A proline in a loop, just ahead of a strand that presents threonine and glutamine side chains, marks the site considered here on a bacterial SnoaL-like domain-containing protein. The binder is a 115-residue nanobody. All structures are computed, and each outcome is a change in binding that is predicted rather than measured.

Target sequence: MIGALVAKKALADSFDALNRHDLPRFMAAWRDDGVFIYPGEIPESGTFQGKSAVEGWFRRFFEQFPTIQFDVRDICVRNIFDVAGNNVVAVHWNIQLTNREGRVGQNSGVTVVSIARGKVLLVKDFIFDLGGNFRRNWSAP

Starting nanobody: QVQLQESGGGLVQAGGSLRLSCAVSGITVSTSHLYWYRQAPGKQRELVAIINMSGYTYYADSAKGRFTISRDNTKNTVYLQMDNLKPEDTAVYYCNALIKSDRYWGQGTQVTVSS

Predicted structure:
């Protein structure tokens, strides 16, 4: 069963894992065929198919940002009565980052998570500011 | 409510050592990302060292091998051990903490390295 309380707890735990740079715990929730979609026009943007590719992306994310601090604002669950483990969850967040060059960055966004049989199948990030500060945080040309 | 107070700065000869302290109140260092920054006269503030909430450390190139960041969770204090100091290390050193989405700065402590 993936009810609303269980889904909210699971997503909050996943964002806590990101804040702690705990890659094994974060990846444990993913299906082998999971897909991650990251927005923008930088080398790190795009679609990353399969758990191995997703793990590679988040390893790069941890390398670029010595500190990552998500502040989860809202967690919205499509089906509060789900019992099959198939759901969609939208997570509204703010973030502060410090990149490897010492730049402090701030942003906000929504992450939409599709869950299939209790595990993460698809994650799509919608990021509020994809402009120059976003690019500089990633050290993009 | 949240306060960061640096201490331990001063005048030291090149090749010497100093240990900076940052006493933290109002928040817990063990659940924070903690930083040392420095700013020399006429220059932009630059990162020196990070100890993230999980205890991993990161150093700017100018600090690697000479400086060590640490924390003492029982004293709620962050340290910067600075060894083999050089005149170019002369700056005001600032402690900084990030907890959730809130960032806090100390007042700074002056470090002066004479040749």
């Amino acid at each position: 069963m993936i009810g609303a309380l269980v889904a909210k707890k699971a997503l909050a735990d996943s964002f806590d894992a990101l804040n702690r740079h705990d890659l094994p715990r974060f990846m444990a929730a993913w299906r082998d065929d999971g897909v991650f979609i990251y927005p923008g026009e930088i080398p790190e943007s795009g679609t990353f198919q399969g758990k191995s590719a997703v793990e590679g992306w988040f390893r790069r994310f941890f390398e670029q940002f010595p500190t990552i601090q998500f502040d989860v604002r809202d967690i919205c669950v499509r089906n509060i009565f789900d019992v099959a483990g198939n759901n969609v969850v939208a997570v509204h967040w703010n973030i502060q980052l410090t990149n490897r060059e010492g730049r402090v960055g701030q942003n906000s966004g929504v992450t939409v998570v599709s869950i299939a049989r209790g595990k993460v199948l698809l994650v799509k990030d919608f990021i509020f500011d994809l402009g120059g500060n976003f690019r500089r945080n990633w050290s993009a040309p | 409510q949240v306060q960061l107070q640096e201490s331990g700065g001063g005048l030291v000869q090149a090749g010497g050592s100093l240990r900076l302290s940052c006493a933290v109140s109002g928040i817990t260092v063990s659940t924070s990302h903690l930083y040392w920054y420095r700013q020399a006269p006429g220059k932009q503030r630059e990162l020196v060292a990070i100890i993230n909430m999980s205890g991993y450390t990161y150093y700017a190139d100018s600090a690697k091998g000479r400086f060590t960041i640490s924390r003492d969770n029982t004293k709620n204090t962050v340290y910067l051990q600075m060894d083999n100091l050089k005149p170019e290390d002369t700056a005001v050193y600032y402690c900084n903490a990030l907890i959730k989405s809130d960032r806090y700065w100390g007042q700074g402590t002056q470090v002066t390295v004479s040749s």

Residues are numbered sequentially along each chain, without an antibody numbering scheme. Each round makes one or more swaps in the parent sequence, meaning the best design up to that point, and is judged against it.

Round 1 makes the swap H33D in CDR1. The histidine rests against target T67 and Q69, and hydrogen bonds to Q69 and the backbone of I68. Predicted affinity is lower, and the histidine stays. The variant has no reliable docked structure, so its contacts are unknown. Aspartate is shorter, negatively charged and normally unable to donate a hydrogen bond, which probably makes it a poor substitute for the ring along this strand.

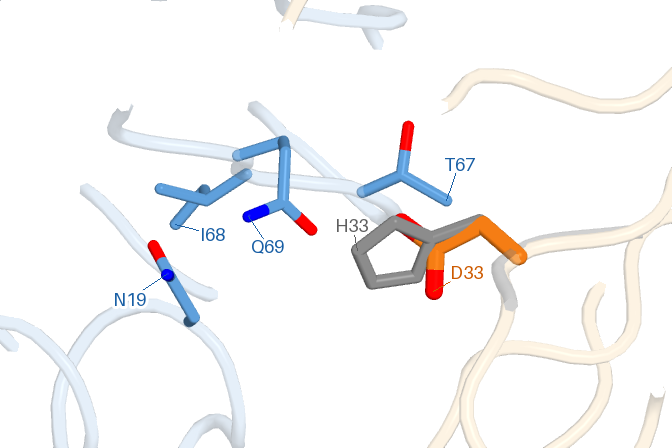
H33D overlaid on the parent's pose near target T67, I68 and Q69, with the old side chain gray, the new one orange and target residues blue. The close-ups each come from a single predicted structure, whose polar contacts are dashed; the description keeps to bonds found in a majority of the models.

In round 2, Y56S replaces a CDR2 tyrosine that only grazes target R20. Predicted affinity is essentially unchanged, and the swap is not adopted. The serine makes no consistent contact with the target, suggesting that the ring contributes little in this parent.

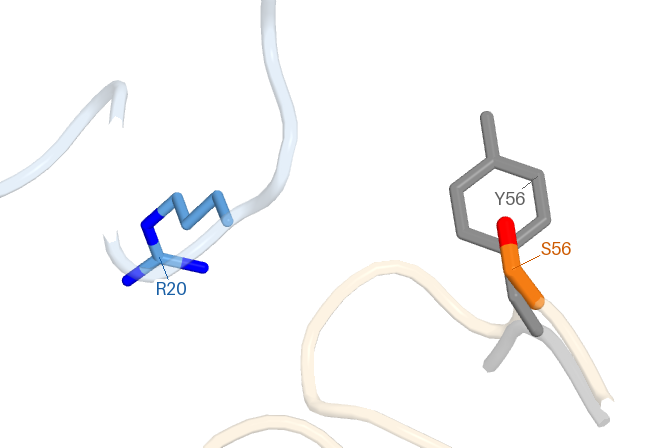
Y56S beside target R20.

Round 3 tests L98H in CDR3, where the leucine lies against target Q96. The variant has higher predicted affinity and becomes the parent sequence. The histidine keeps the Q96 contact and also reaches target Q69. Elsewhere, binder Y37 gains a hydrogen bond to the backbone of target G102, while binder H33 stops packing against Q69. A flat, polar ring plausibly suits the glutamine amides better than an aliphatic side chain does.

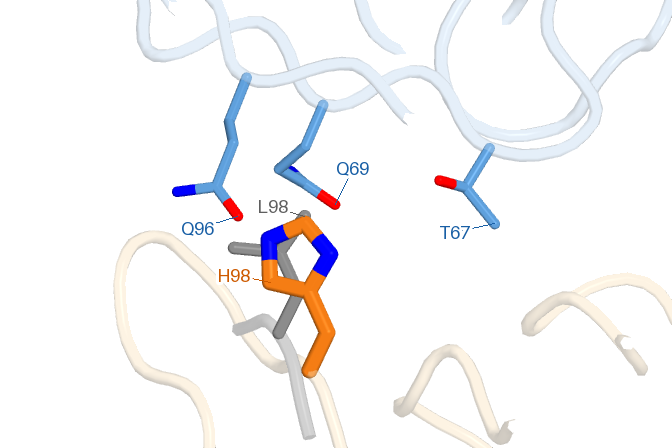
L98H with target T67, Q69 and Q96.

Round 4 combines Y35W in CDR1 with K100L in CDR3. The tyrosine packs against and hydrogen bonds to target T67 and T98, whereas the lysine just brushes target Q69. Predicted affinity is much lower, and the pair is dropped. No dependable complex is modelled. Tryptophan may be too bulky for the space by the threonines, but its effect cannot be separated from that of losing the lysine.

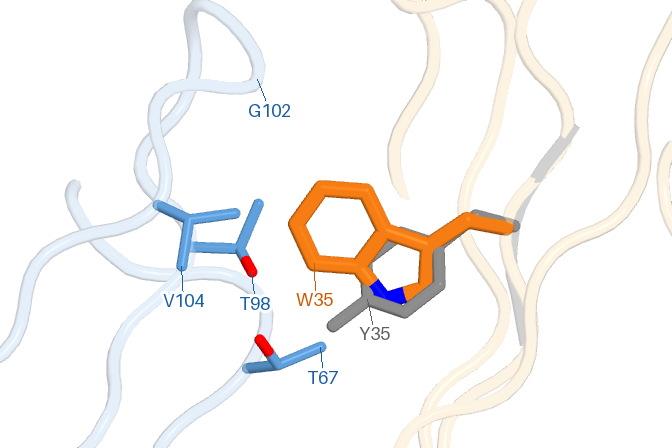
Y35W overlaid on the parent's pose near target T67, T98, G102 and V104.

Round 5 pairs two CDR3 swaps, K100S and R103S. Binder K100 has only its glancing contact with target Q69, while binder R103 in this parent hydrogen bonds to target Q96 and T98 and lies against V104. The result is a far lower predicted affinity, so neither swap is kept. The model finds no convincing placement for the variant. Serine is probably too short to replace the arginine's contacts, although the pair also removes two positive charges and either swap could be responsible.

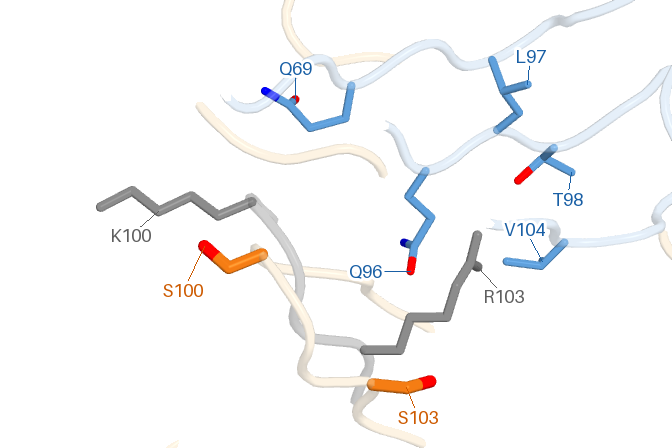
R103S and K100S with target Q69, Q96, T98 and V104.

Round 6 changes the same binder lysine alone, exchanging the residue at the fringe of target Q69 through K100R. Predicted affinity holds about level, and the lysine remains. The arginine skims Q69 just as lightly. Either long, basic side chain seems acceptable, though this does not establish whether the charge is needed.

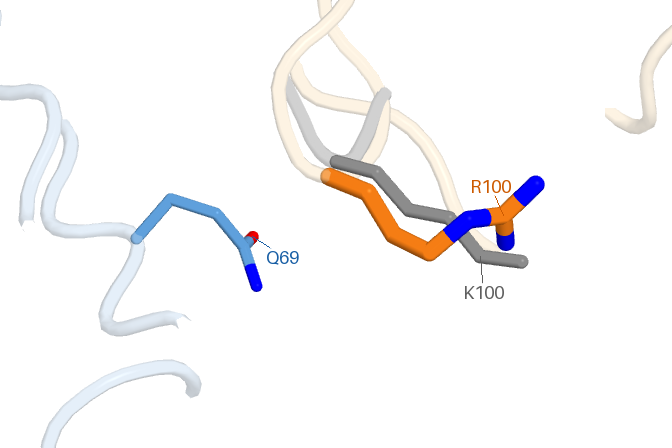
K100R near target Q69.

In round 7, R103Q replaces the binder arginine that spans target Q96, T98 and V104. Predicted affinity is sharply lower, and the parent sequence stands. No trustworthy bound structure emerges. Glutamine can still form hydrogen bonds, so the loss suggests a need for arginine's reach, charge or broad guanidinium group. It also shows that a change here could by itself account for a drop like that in round 5.

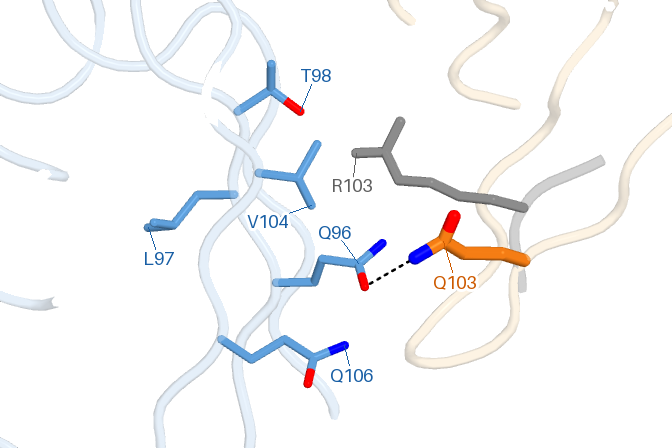
R103Q with target Q96, T98 and V104.

Round 8 makes two swaps in CDR2, S54G and Y58F. The serine contacts target R20 and hydrogen bonds to its backbone. The tyrosine lies against target P66 and R100 and hydrogen bonds to the R100 backbone. Predicted affinity is much higher, and both swaps enter the parent sequence.

The phenylalanine keeps the packing against P66 and R100, the glycine makes only slight contact with R20, and the hydrogen bonds of the old side chains disappear. Binder Y56 now packs against P66 and binder H33 regains its packing with Q69, while the bond from binder Y37 to target G102 is lost. Removing the hydroxyl groups may let CDR2 settle more closely around the proline, but neither swap can be credited individually.

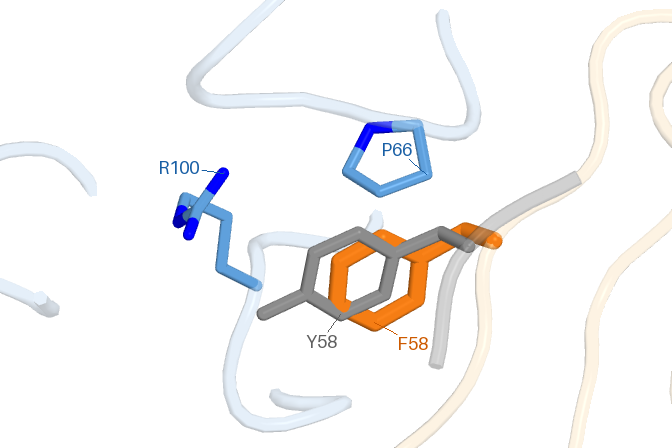
Y58F with target P66 and R100.

Round 9 introduces M53N in CDR2, where the methionine leans on the helical target residues N19 and R20. Predicted affinity comes out far lower, and methionine is retained. The asparagine hydrogen bonds to R20 through its own backbone, but the packing is gone. Nonpolar contact with the helix, perhaps along the aliphatic stem of R20, appears to be worth more than the new bond.

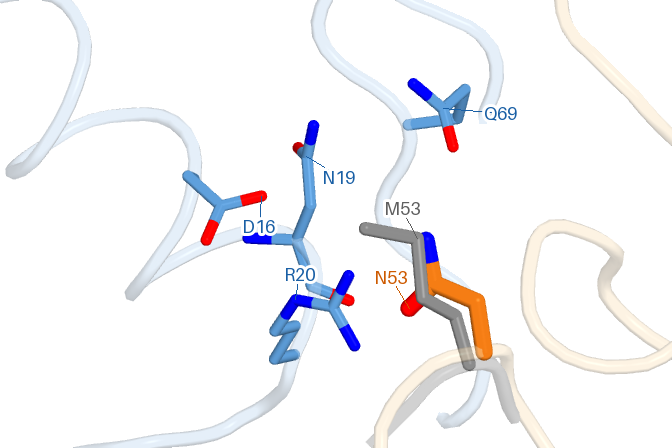
M53N with target D16, N19 and R20.

Round 10 applies Y35H to the binder tyrosine that packs against and hydrogen bonds to target T67 and T98. With this swap predicted affinity is higher, and it is carried forward. The histidine keeps a hydrogen bond to T67 and packing against T98, while binder R103 loses its hydrogen bond to T98. The thinner set of contacts does not explain the gain, though a smaller polar ring may fit the threonines with less strain.

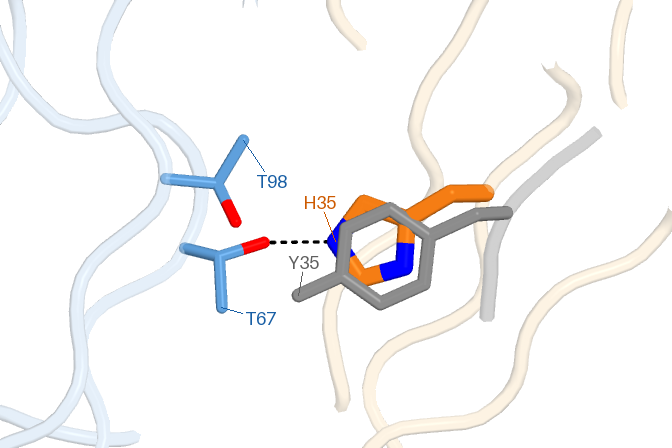
Y35H with target T67 and T98.

Round 11 follows with H35N, replacing the histidine that now bonds to target T67 and rests on T98. This gives lower predicted affinity, so the histidine is kept. The asparagine scarcely reaches T67 and loses the T98 packing, although binder R103 recovers its hydrogen bond to T98. The amide is probably too short to bridge the threonines, which would make histidine a useful middle size.

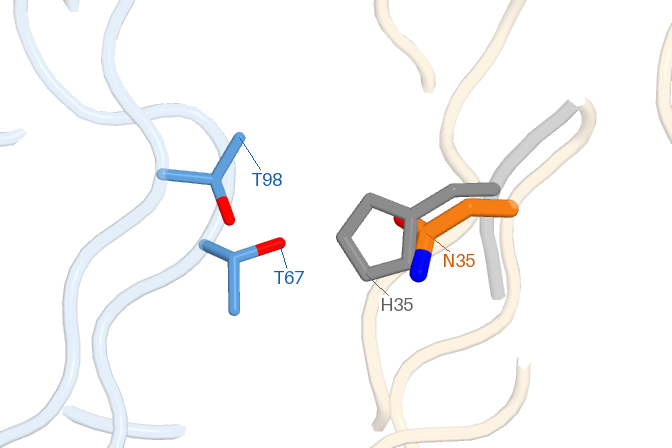
H35N with target T67 and T98.

In round 12, M53L replaces the binder methionine lying against target N19 and R20. There is no appreciable change in predicted affinity, and the parent sequence is unaltered. Leucine retains the packing against R20 but not N19. Together with the asparagine result, this suggests that nonpolar bulk against R20 matters more than the methionine's particular shape.

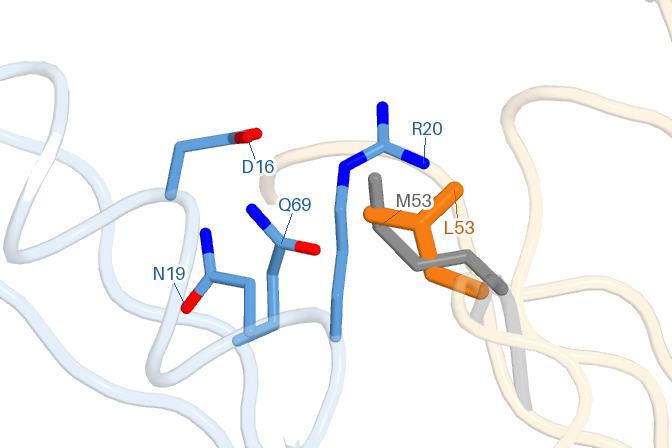
M53L with target D16, N19 and R20.

Round 13 combines H33E with the CDR2 swap N52T. The histidine engages target T67, I68 and Q69, and the asparagine hydrogen bonds to the backbone of target P66. Predicted affinity is much lower, and both original residues stay. The variant's position on the target is too uncertain to assign contacts. An acid at position 33 may be unsuitable, as in round 1, and threonine may fall short of the P66 backbone, but their shares of the loss are unresolved.

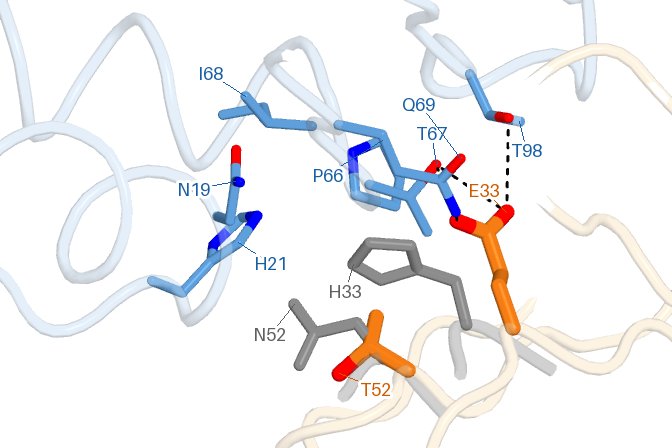
H33E and N52T with target P66, T67, I68 and Q69.

Round 14 pairs H33F with G54Q, changing the binder histidine on the target's T67 to Q69 stretch and the glycine at the edge of target R20. Far lower predicted affinity follows, and the pair is set aside. Again no reliable complex is obtained. Phenylalanine preserves a ring but cannot make the histidine's hydrogen bonds, while glutamine may crowd R20 or restrict the loop. Either could underlie the result.

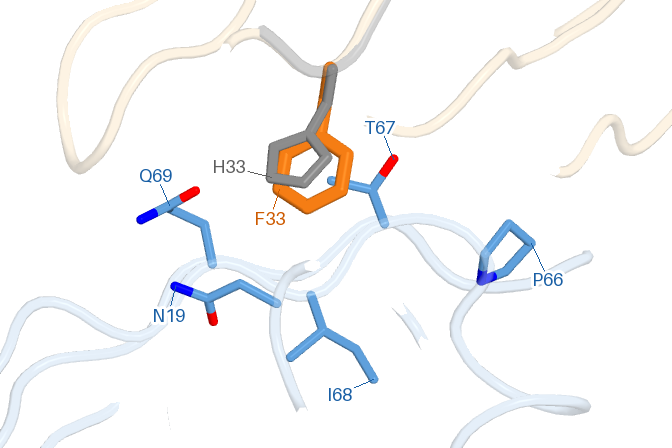
H33F overlaid on the parent's pose near target T67, I68 and Q69.

Round 15 tests Y56R at a binder tyrosine that by now lies against target H21 and P66. Predicted affinity is about the same, and the tyrosine stays. The arginine packs against H21 and hydrogen bonds to it, but leaves P66. The exchange may simply balance out, consistent with the tolerance this position showed for serine in an earlier parent.

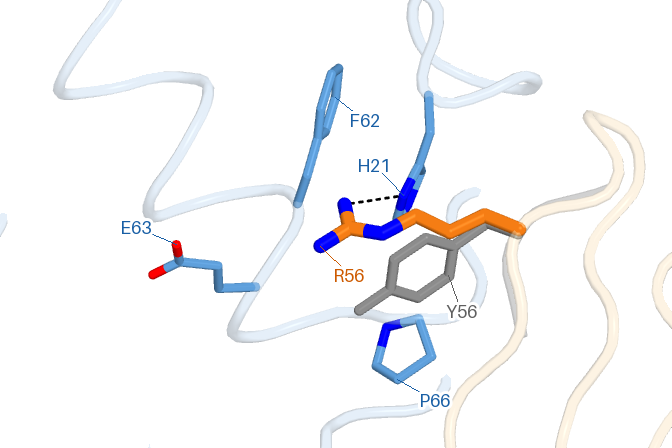
Y56R with target H21 and P66.

Round 16 makes the CDR3 swap S101N, where the serine's backbone hydrogen bonds to target Q96. Predicted affinity shows no real shift, and the swap is not taken up. The asparagine preserves that backbone bond and adds packing and a hydrogen bond with target D71. These extra contacts bring no evident benefit, perhaps because they only replace interactions with water.

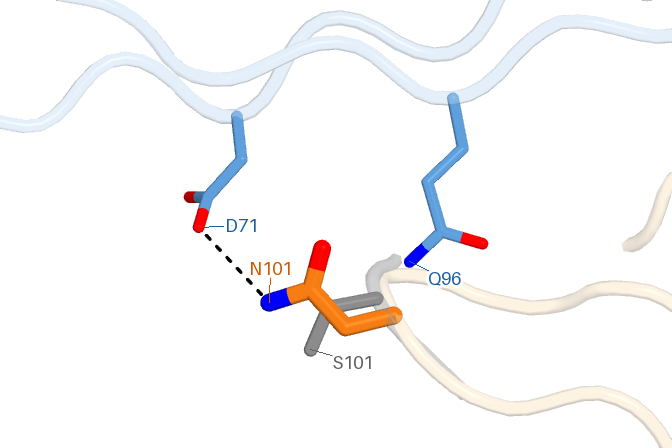
S101N with target D71 and Q96.

The best design overall is the parent sequence established in round 10, carrying Y35H, S54G, Y58F and L98H. Its predicted affinity is much higher than that of the starting nanobody, and its interface is modelled with confidence.

Final nanobody: QVQLQESGGGLVQAGGSLRLSCAVSGITVSTSHLHWYRQAPGKQRELVAIINMGGYTFYADSAKGRFTISRDNTKNTVYLQMDNLKPEDTAVYYCNAHIKSDRYWGQGTQVTVSS

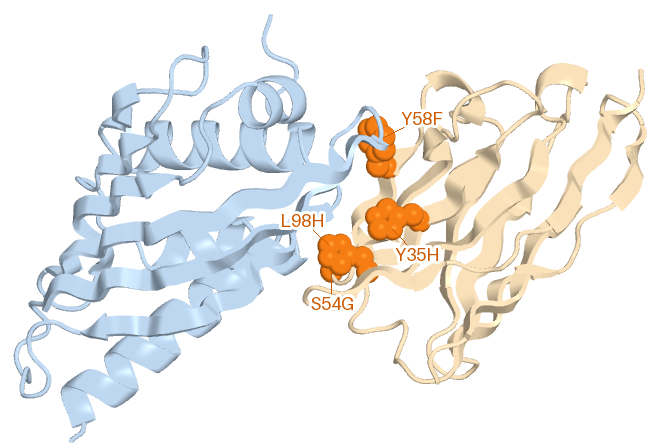
The final complex, with the target pale blue, the binder pale orange and the side chains that differ from the start shown as orange spheres.

Against this target, the predictions favor compact polar rings facing the threonines and glutamines of the strands. Binder H33 serves target T67, I68 and Q69, binder H35 bridges T67 and T98, and binder H98 lies against Q69 and Q96. They also favor keeping arginine at binder position 103, beside target V104. Toward the helix and loops, the preferred arrangement has methionine or leucine at binder position 53 against target R20, and F58 against target P66 and R100, together with glycine at position 54. Binder N52 bonds to the P66 backbone, and I50 and L47 add nonpolar contact, though none of these is tested alone.

Binder positions 56 and 101 tolerate the alternatives tried, and position 100 accepts lysine or arginine. The predictions argue against aspartate at 33, asparagine at 35 or 53, and glutamine at 103. The other replacements at 33, tryptophan at 35 and nonbasic residues at 100 are suspect, but appear only in paired swaps. Throughout, side chains of fitting size and polarity are favored over the mere addition of hydrogen bonds.